Nanobody mutants against XisI protein

A loop tryptophan of the bacterial XisI protein lay at the centre of this site, with all three CDRs of a 120-residue nanobody gathered around it. Every structure and binding effect described here came from computer prediction, not from experiment.

Target sequence: MDKLERYRDIIEHALREVVRSTESAETYAAANLRDKAVFDRRADSYLIVRQGWDGRKHINNVVVHVEILDGKIWVQEDWLEDGITAALEAAGIPKSDIVLGFYPADVRPHTEYAVA

Starting nanobody: QVQLQESGGGLVQAGGSLRLSCAASGSTSSIKAMGWYRQAPGKEREFVAGIASGGFTDYADSVKGRFTISRDNDTVYLQMNSLKPEDTAVYYCAASEYPGNLKHLLYDYWGQGTQVTVSS

Folding the sequences together gives this model.
């Protein structure tokens, strides 16, 4: 399996585990909220969207957004408890292949992750 | 620019409760996350709780189940229940424009801090 195909499988697995754990959460069921995975392997864009209703308030928010760009994993948004990078690293993805895309380029050198 | 003003600190007996408030003013539409840090004497500043503009929350393990973060417009609250002497610290409000993990996010804006003292 080539590196990027392995990365795609790791990303999808990590995000499916988030959806599965949210489905069993009592508070989300009571609040009429669902976390919905949206995967596009052709564009290499992987999201979870939290969607539903809090009373009359429509909820439609990105929980996490991960892309593969130029052979590396770009984290564009990450509201997960403890973050998505821990799951990616535990699956064997090196920090040098992860970019915190939500930071501007001049901030990224101050992280433990790749600049680009 | 964003300015943060904390209030609600004080002296309370162990087992008691306090509610901290943090009012944000200035360019508040750019804020993606707000949170609370604390620093006890001789210790490093540590994350307590955070809340995203979309309502996502996270907590330090030491306060889970006892503290609740919430938001109403540009004001963030920290409800602190079952307080312990170990919770004694200066509590700082912080804000970030970045949509990243609340516990490890870079926070660019900080308040002056409010003292919480829990007597045994």
């Amino acid at each position: 399996m080539d590196k990027l195909e392995r990365y795609r499988d790791i990303i999808e697995h990590a995000l499916r585990e988030v959806v599965r754990s949210t489905e069993s959460a009592e508070t989300y069921a009571a609040a009429n909220l669902r976390d919905k995975a949206v995967f596009d392997r052709r564009a290499d864009s992987y999201l979870i969207v939290r969607q539903g209703w809090d009373g009359r308030k429509h909820i439609n928010n990105v929980v996490v957004h991960v892309e593969i760009l130029d052979g590396k994993i770009w984290v564009q948004e990450d509201w997960l408890e403890d973050g998505i990078t821990a799951a990616l690293e535990a699956a064997g993805i090196p920090k040098s292949d992860i970019v915190l895309g939500f930071y501007p380029a001049d901030v990224r050198p101050h992280t433990e992750y790749a600049v680009a | 620019q964003v300015q943060l003003q904390e209030s609600g600190g004080g002296l309370v007996q162990a087992g008691g409760s306090l509610r901290l408030s943090c009012a944000a003013s200035g360019s508040t539409s750019s804020i993606k996350a707000m949170g609370w840090y604390r620093q006890a004497p001789g210790k490093e500043r540590e994350f307590v709780a955070g809340i995203a503009s979309g309502g996502f929350t996270d907590y330090a393990d030491s306060v889970k189940g006892r503290f609740t973060i919430s938001r109403d417009n540009d004001t963030v609250y920290l409800q602190m229940n079952s307080l312990k002497p170990e919770d004694t610290a200066v509590y700082y409000c912080a804000a970030s424009e970045y949509p990243g993990n609340l516990k490890h996010l870079l926070y660019d804006y900080w308040g002056q801090g409010t003292q919480v003292t829990v007597s045994s």

Residues were numbered sequentially along each chain, without an antibody numbering scheme. The tryptophan was target W79, flanked by acidic E77, D78, E81 and D82, with aromatic F102 and Y103 nearby. Each mutant carried one mutation in the binder and was compared with the baseline, the best design up to that point.

G100R replaced a CDR3 glycine that only brushed target D78, W79 and F102. Carrying it, the binder was predicted to bind far worse than the baseline. The arginine lay against target F102 and Y103 and hydrogen-bonded to the latter, but binder L106 lost its backbone hydrogen bond to Y103. The loop may have needed glycine's small size or flexibility.

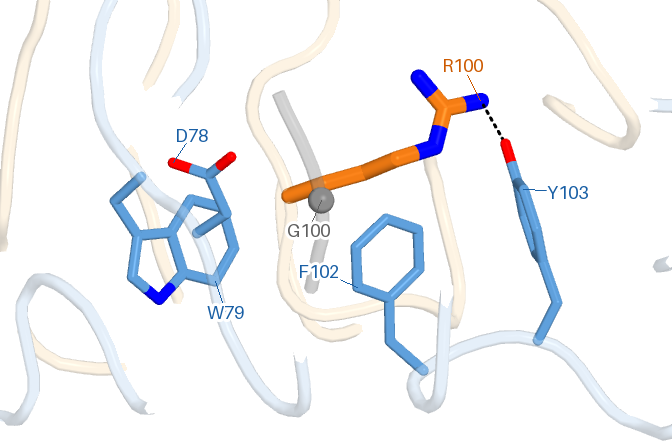
G100R beside target D78, W79, F102 and Y103, with the old side chain gray, the new one orange and target residues blue. These views use one predicted model apiece and draw its polar contacts as dashes; the text counts only contacts that most of the models share.

F56L changed the CDR2 phenylalanine that rested on target R50, N61, V62, V63 and W79. When it was introduced, predicted binding declined steeply. The binder could no longer be placed reliably, so the cause was uncertain, but leucine may have been a poor substitute for a broad, flat ring.

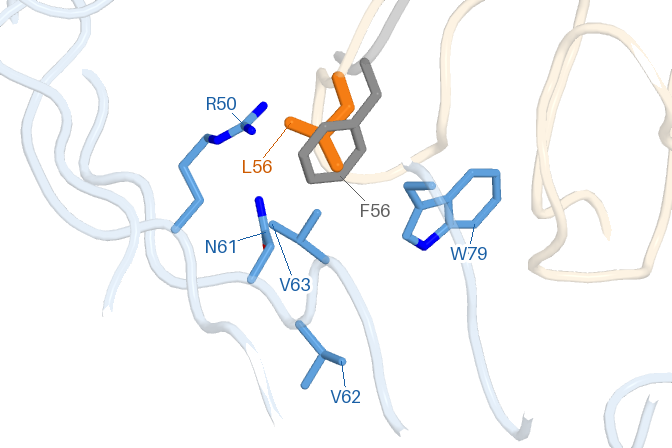
F56L with target R50, N61, V62, V63 and W79.

A52W altered a CDR2 alanine that sat against target W79. Its computed effect on binding was strongly negative. No trustworthy binding mode emerged; a bulky indole probably had no room in the space of a methyl group.

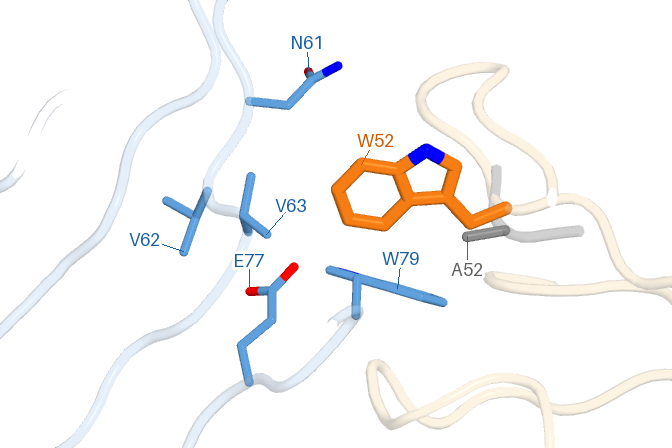
A52W with target N61, V62, V63, E77 and W79.

A52P put proline at the same contact with target W79. The expected effect was much weaker binding. Proline still touched W79, but binder G54 lost its hydrogen bond to target N61, and binder F56 traded target N61 and V63 for L33. The rigid residue seemed to have displaced CDR2.

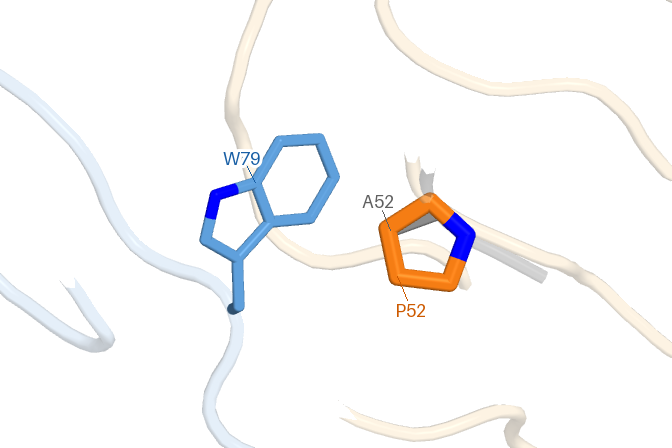
A52P next to target W79.

P99K replaced a CDR3 proline that touched target E77, W79 and F102 and shared a backbone hydrogen bond with D78. It appeared to improve binding in the model and became part of the baseline. Lysine kept the contacts with E77, W79 and D78 and added a salt bridge to E77, the likely source of the gain. Binder L105 now reached target F102 in its place, while binder K32 eased away from W79.

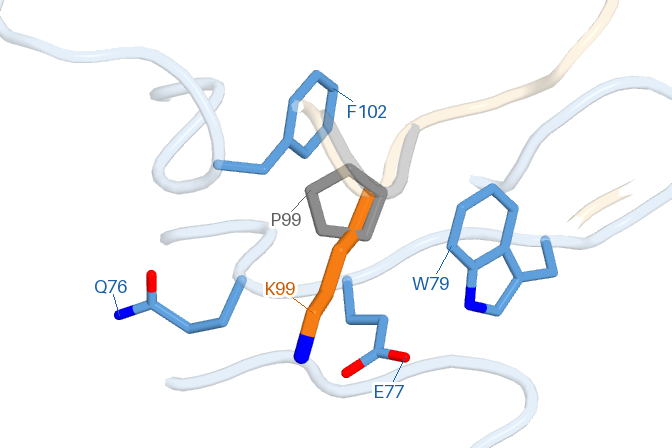
P99K with target Q76, E77, W79 and F102.

L106T changed a CDR3 leucine that lay against target Y103 and hydrogen-bonded to it through the backbone. The prediction was greatly weakened binding. Threonine kept both interactions and added another hydrogen bond to Y103, so the contacts did not explain the drop. Leucine's larger nonpolar surface may have mattered.

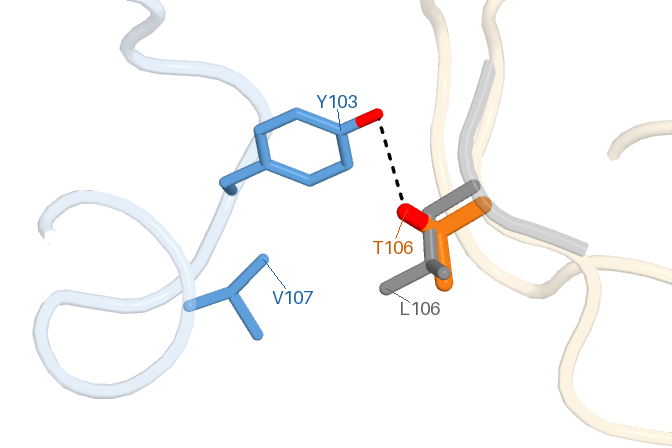
L106T with target Y103 and V107.

D58S replaced a CDR2 aspartate that pressed close to the like charge of target E81. With it, the binder was predicted to bind better, and the mutation was carried forward. Serine hardly reached E81, suggesting that the benefit came from relieving repulsion.

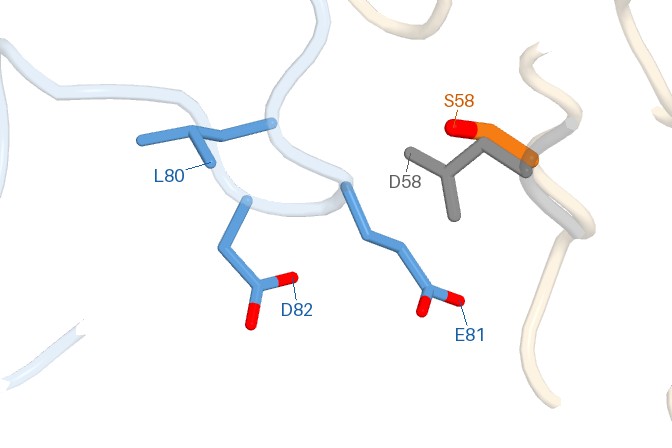
D58S near target L80, E81 and D82.

K32N changed the CDR1 lysine that by then only grazed target W79. On its introduction, modelled binding held about steady, and the baseline kept lysine. Asparagine settled against W79, but binder K99 lost its salt bridge to target E77, so the two changes may have offset each other.

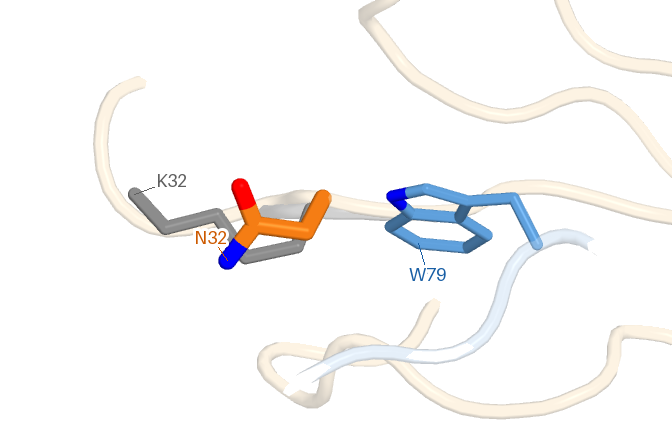
K32N next to target W79.

F56A removed the ring that covered target R50, N61, V63 and W79 in this baseline. The predicted effect on binding was negative. Alanine retained only a faint contact with W79, consistent with a need for the ring's broad surface. The contacts did not show why the earlier leucine, tested on a different baseline, had cost more.

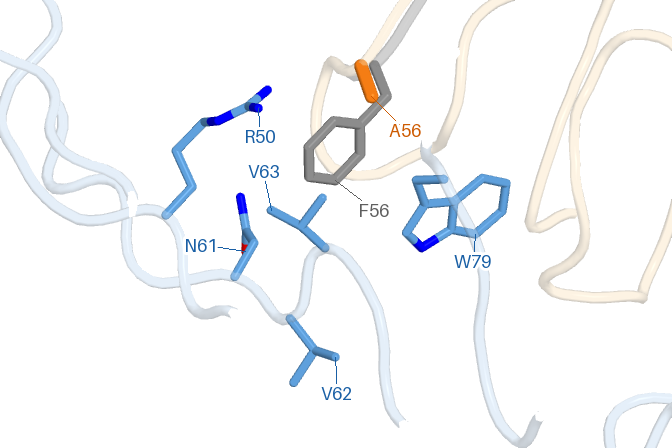
F56A with target R50, N61, V62, V63 and W79.

K99V replaced the lysine that formed a salt bridge with target E77, touched W79 and bonded to the D78 backbone. The likely effect, as computed, was far weaker binding. Valine kept the backbone bond and touched E77, W79 and F102, much as proline had, but lacked the salt bridge. Both uncharged residues thus pointed to the value of a positive charge here.

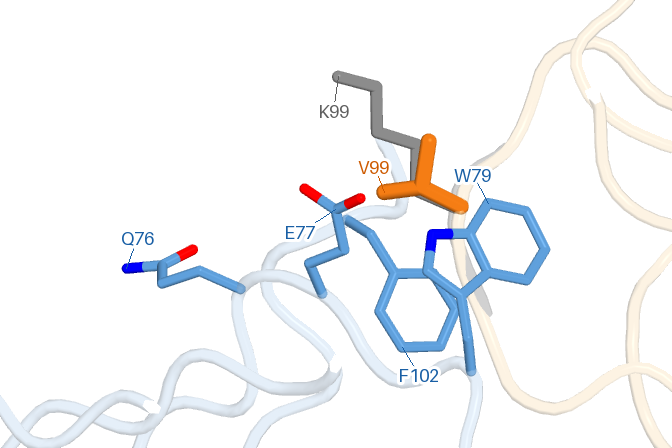
K99V with target Q76, E77, W79 and F102.

L105F enlarged a CDR3 leucine nestled against target F102 and Y103. In the model it appeared to impair binding severely. The new ring contacted target W79 instead, perhaps because it could not fit where leucine had sat.

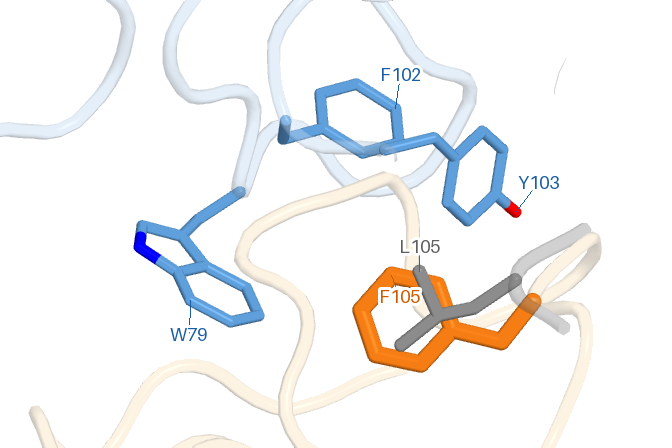
L105F with target W79, F102 and Y103.

L102P changed a CDR3 leucine that leaned on target W79. Binding was predicted to be much weakened relative to the baseline. Proline scarcely reached W79, binder A33 also lost touch with it, and binder N101 and K103 let go of target G83 and D82, respectively. A shorter, more rigid residue probably loosened the surrounding interface.

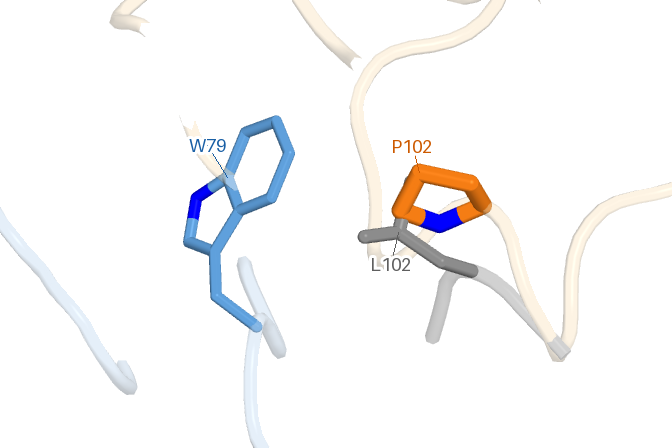
L102P next to target W79.

N101R replaced a CDR3 asparagine that touched target G83 and hydrogen-bonded to the backbone at D78, L80 and E81. Carrying it, the binder was expected to bind about like the baseline, which stayed unchanged. Arginine gave up the L80 bond and formed a salt bridge with target D82, while binder K103 lost its own bridge to D82. This looked like an exchange of partners with little net gain.

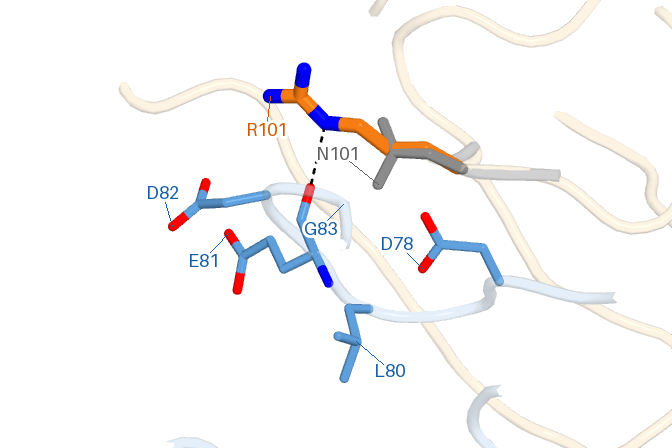
N101R with target D78, L80, E81, D82 and G83.

A52L placed leucine at the alanine adjoining target W79. When it was introduced, computed binding fell sharply. The model found no dependable arrangement for the complex. Together with tryptophan and proline, this suggested a tight space that suited nothing much larger than alanine.

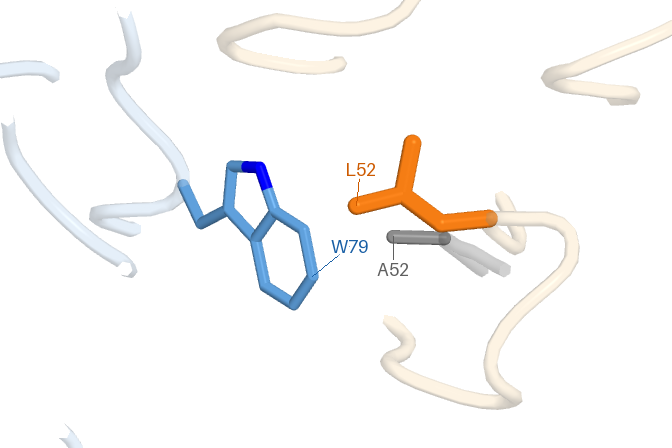
A52L next to target W79.

L102Y put an aromatic ring in place of the leucine on target W79. Its predicted effect was strongly negative. Tyrosine still met W79 and some contacts formed elsewhere, but hydrogen bonds from binder G54 to target N61 and from binder N101 to target E81 disappeared. As with proline, departing from leucine's shape seemed to disturb other parts of the interface.

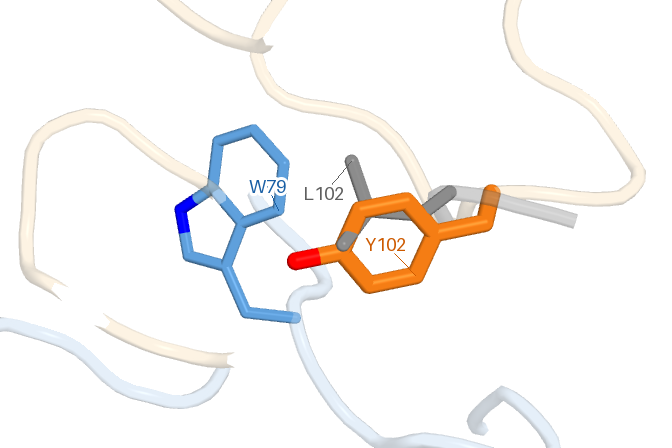
L102Y next to target W79.

N101P replaced the asparagine that touched target G83 and bonded to the backbone at D78, L80 and E81. The expected effect was stronger binding, and the mutation joined the baseline. Proline gave up those hydrogen bonds but fitted against target D78, G83 and F102. Binder K103 gained a salt bridge to target E81, and binder L106 reached target V107, as it also had with arginine. Close packing and a stiffer loop may have outweighed the lost bonds.

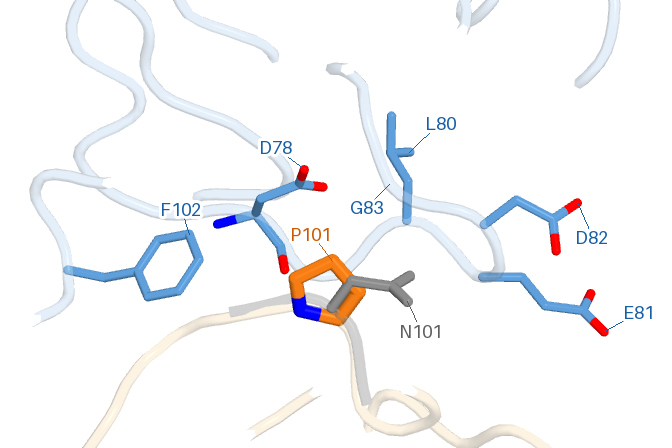
N101P with target D78, L80, E81, D82, G83 and F102.

Y59R changed a CDR2 tyrosine in marginal contact with target E81. It appeared to have little effect on predicted binding and was not kept. Arginine stayed equally peripheral and formed no salt bridge, while binder D61 came near the like charge of E81. The position was probably too remote for the added charge to help.

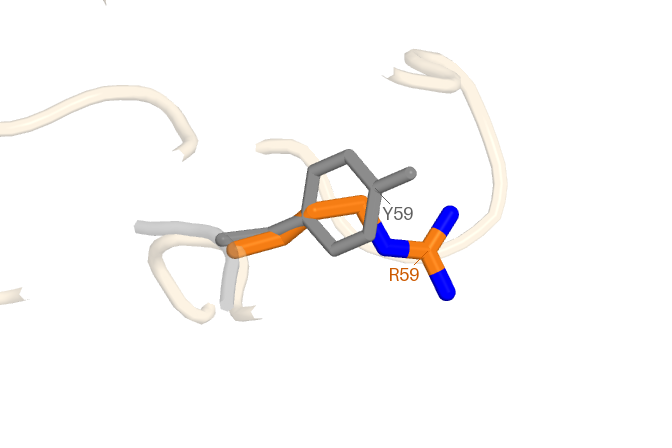
Y59R, with no target residue close enough to be drawn.

G54S replaced the CDR2 glycine whose backbone hydrogen-bonded to target N61. Modelled binding was essentially unchanged, and glycine stayed. Serine rested against N61 without that bond, binder F56 gained contact with target V62, and binder D61 approached target E81. These small gains and losses may have balanced out.

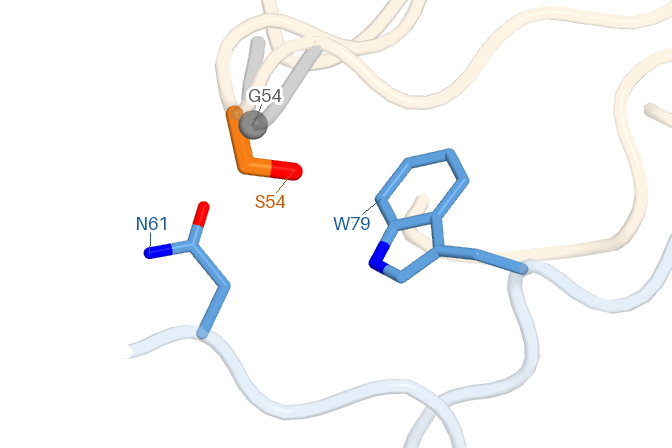
G54S with target N61 and W79.

The best design combined P99K, D58S and N101P. It was predicted to bind far better than the starting nanobody, and its interface was modelled with confidence.

Final nanobody: QVQLQESGGGLVQAGGSLRLSCAASGSTSSIKAMGWYRQAPGKEREFVAGIASGGFTSYADSVKGRFTISRDNDTVYLQMNSLKPEDTAVYYCAASEYKGPLKHLLYDYWGQGTQVTVSS

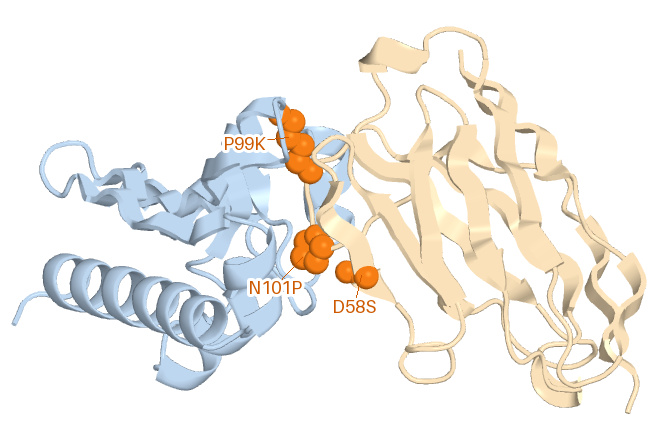
The final complex, with the target pale blue, the binder pale orange and the side chains that differ from the start as orange spheres.

Overall, the predictions favored a close nonpolar fit around target W79, with alanine at binder position 52, leucine at 102 and phenylalanine at 56, whose ring also covered target R50, N61 and V63. At target F102 and Y103 they favored leucines at binder 105 and 106, with glycine retained at 100. Along the acidic stretch they favored lysine at binder 99 facing target E77, a small neutral residue at 58 beside target E81, and proline at 101 against target D78 and G83. Binder K64 and K103 also paired with E81, though neither was mutated, while positions 32, 54 and 59 tolerated the substitutions tried.

The features to avoid, by these predictions, were a negative charge pressed against target E81, loss of the positive charge at binder 99, anything larger than alanine at 52, and changes of shape in the hydrophobic side chains at 56, 102, 105 and 106. An added hydrogen bond or salt bridge was not enough by itself, particularly when it came at the cost of an existing contact.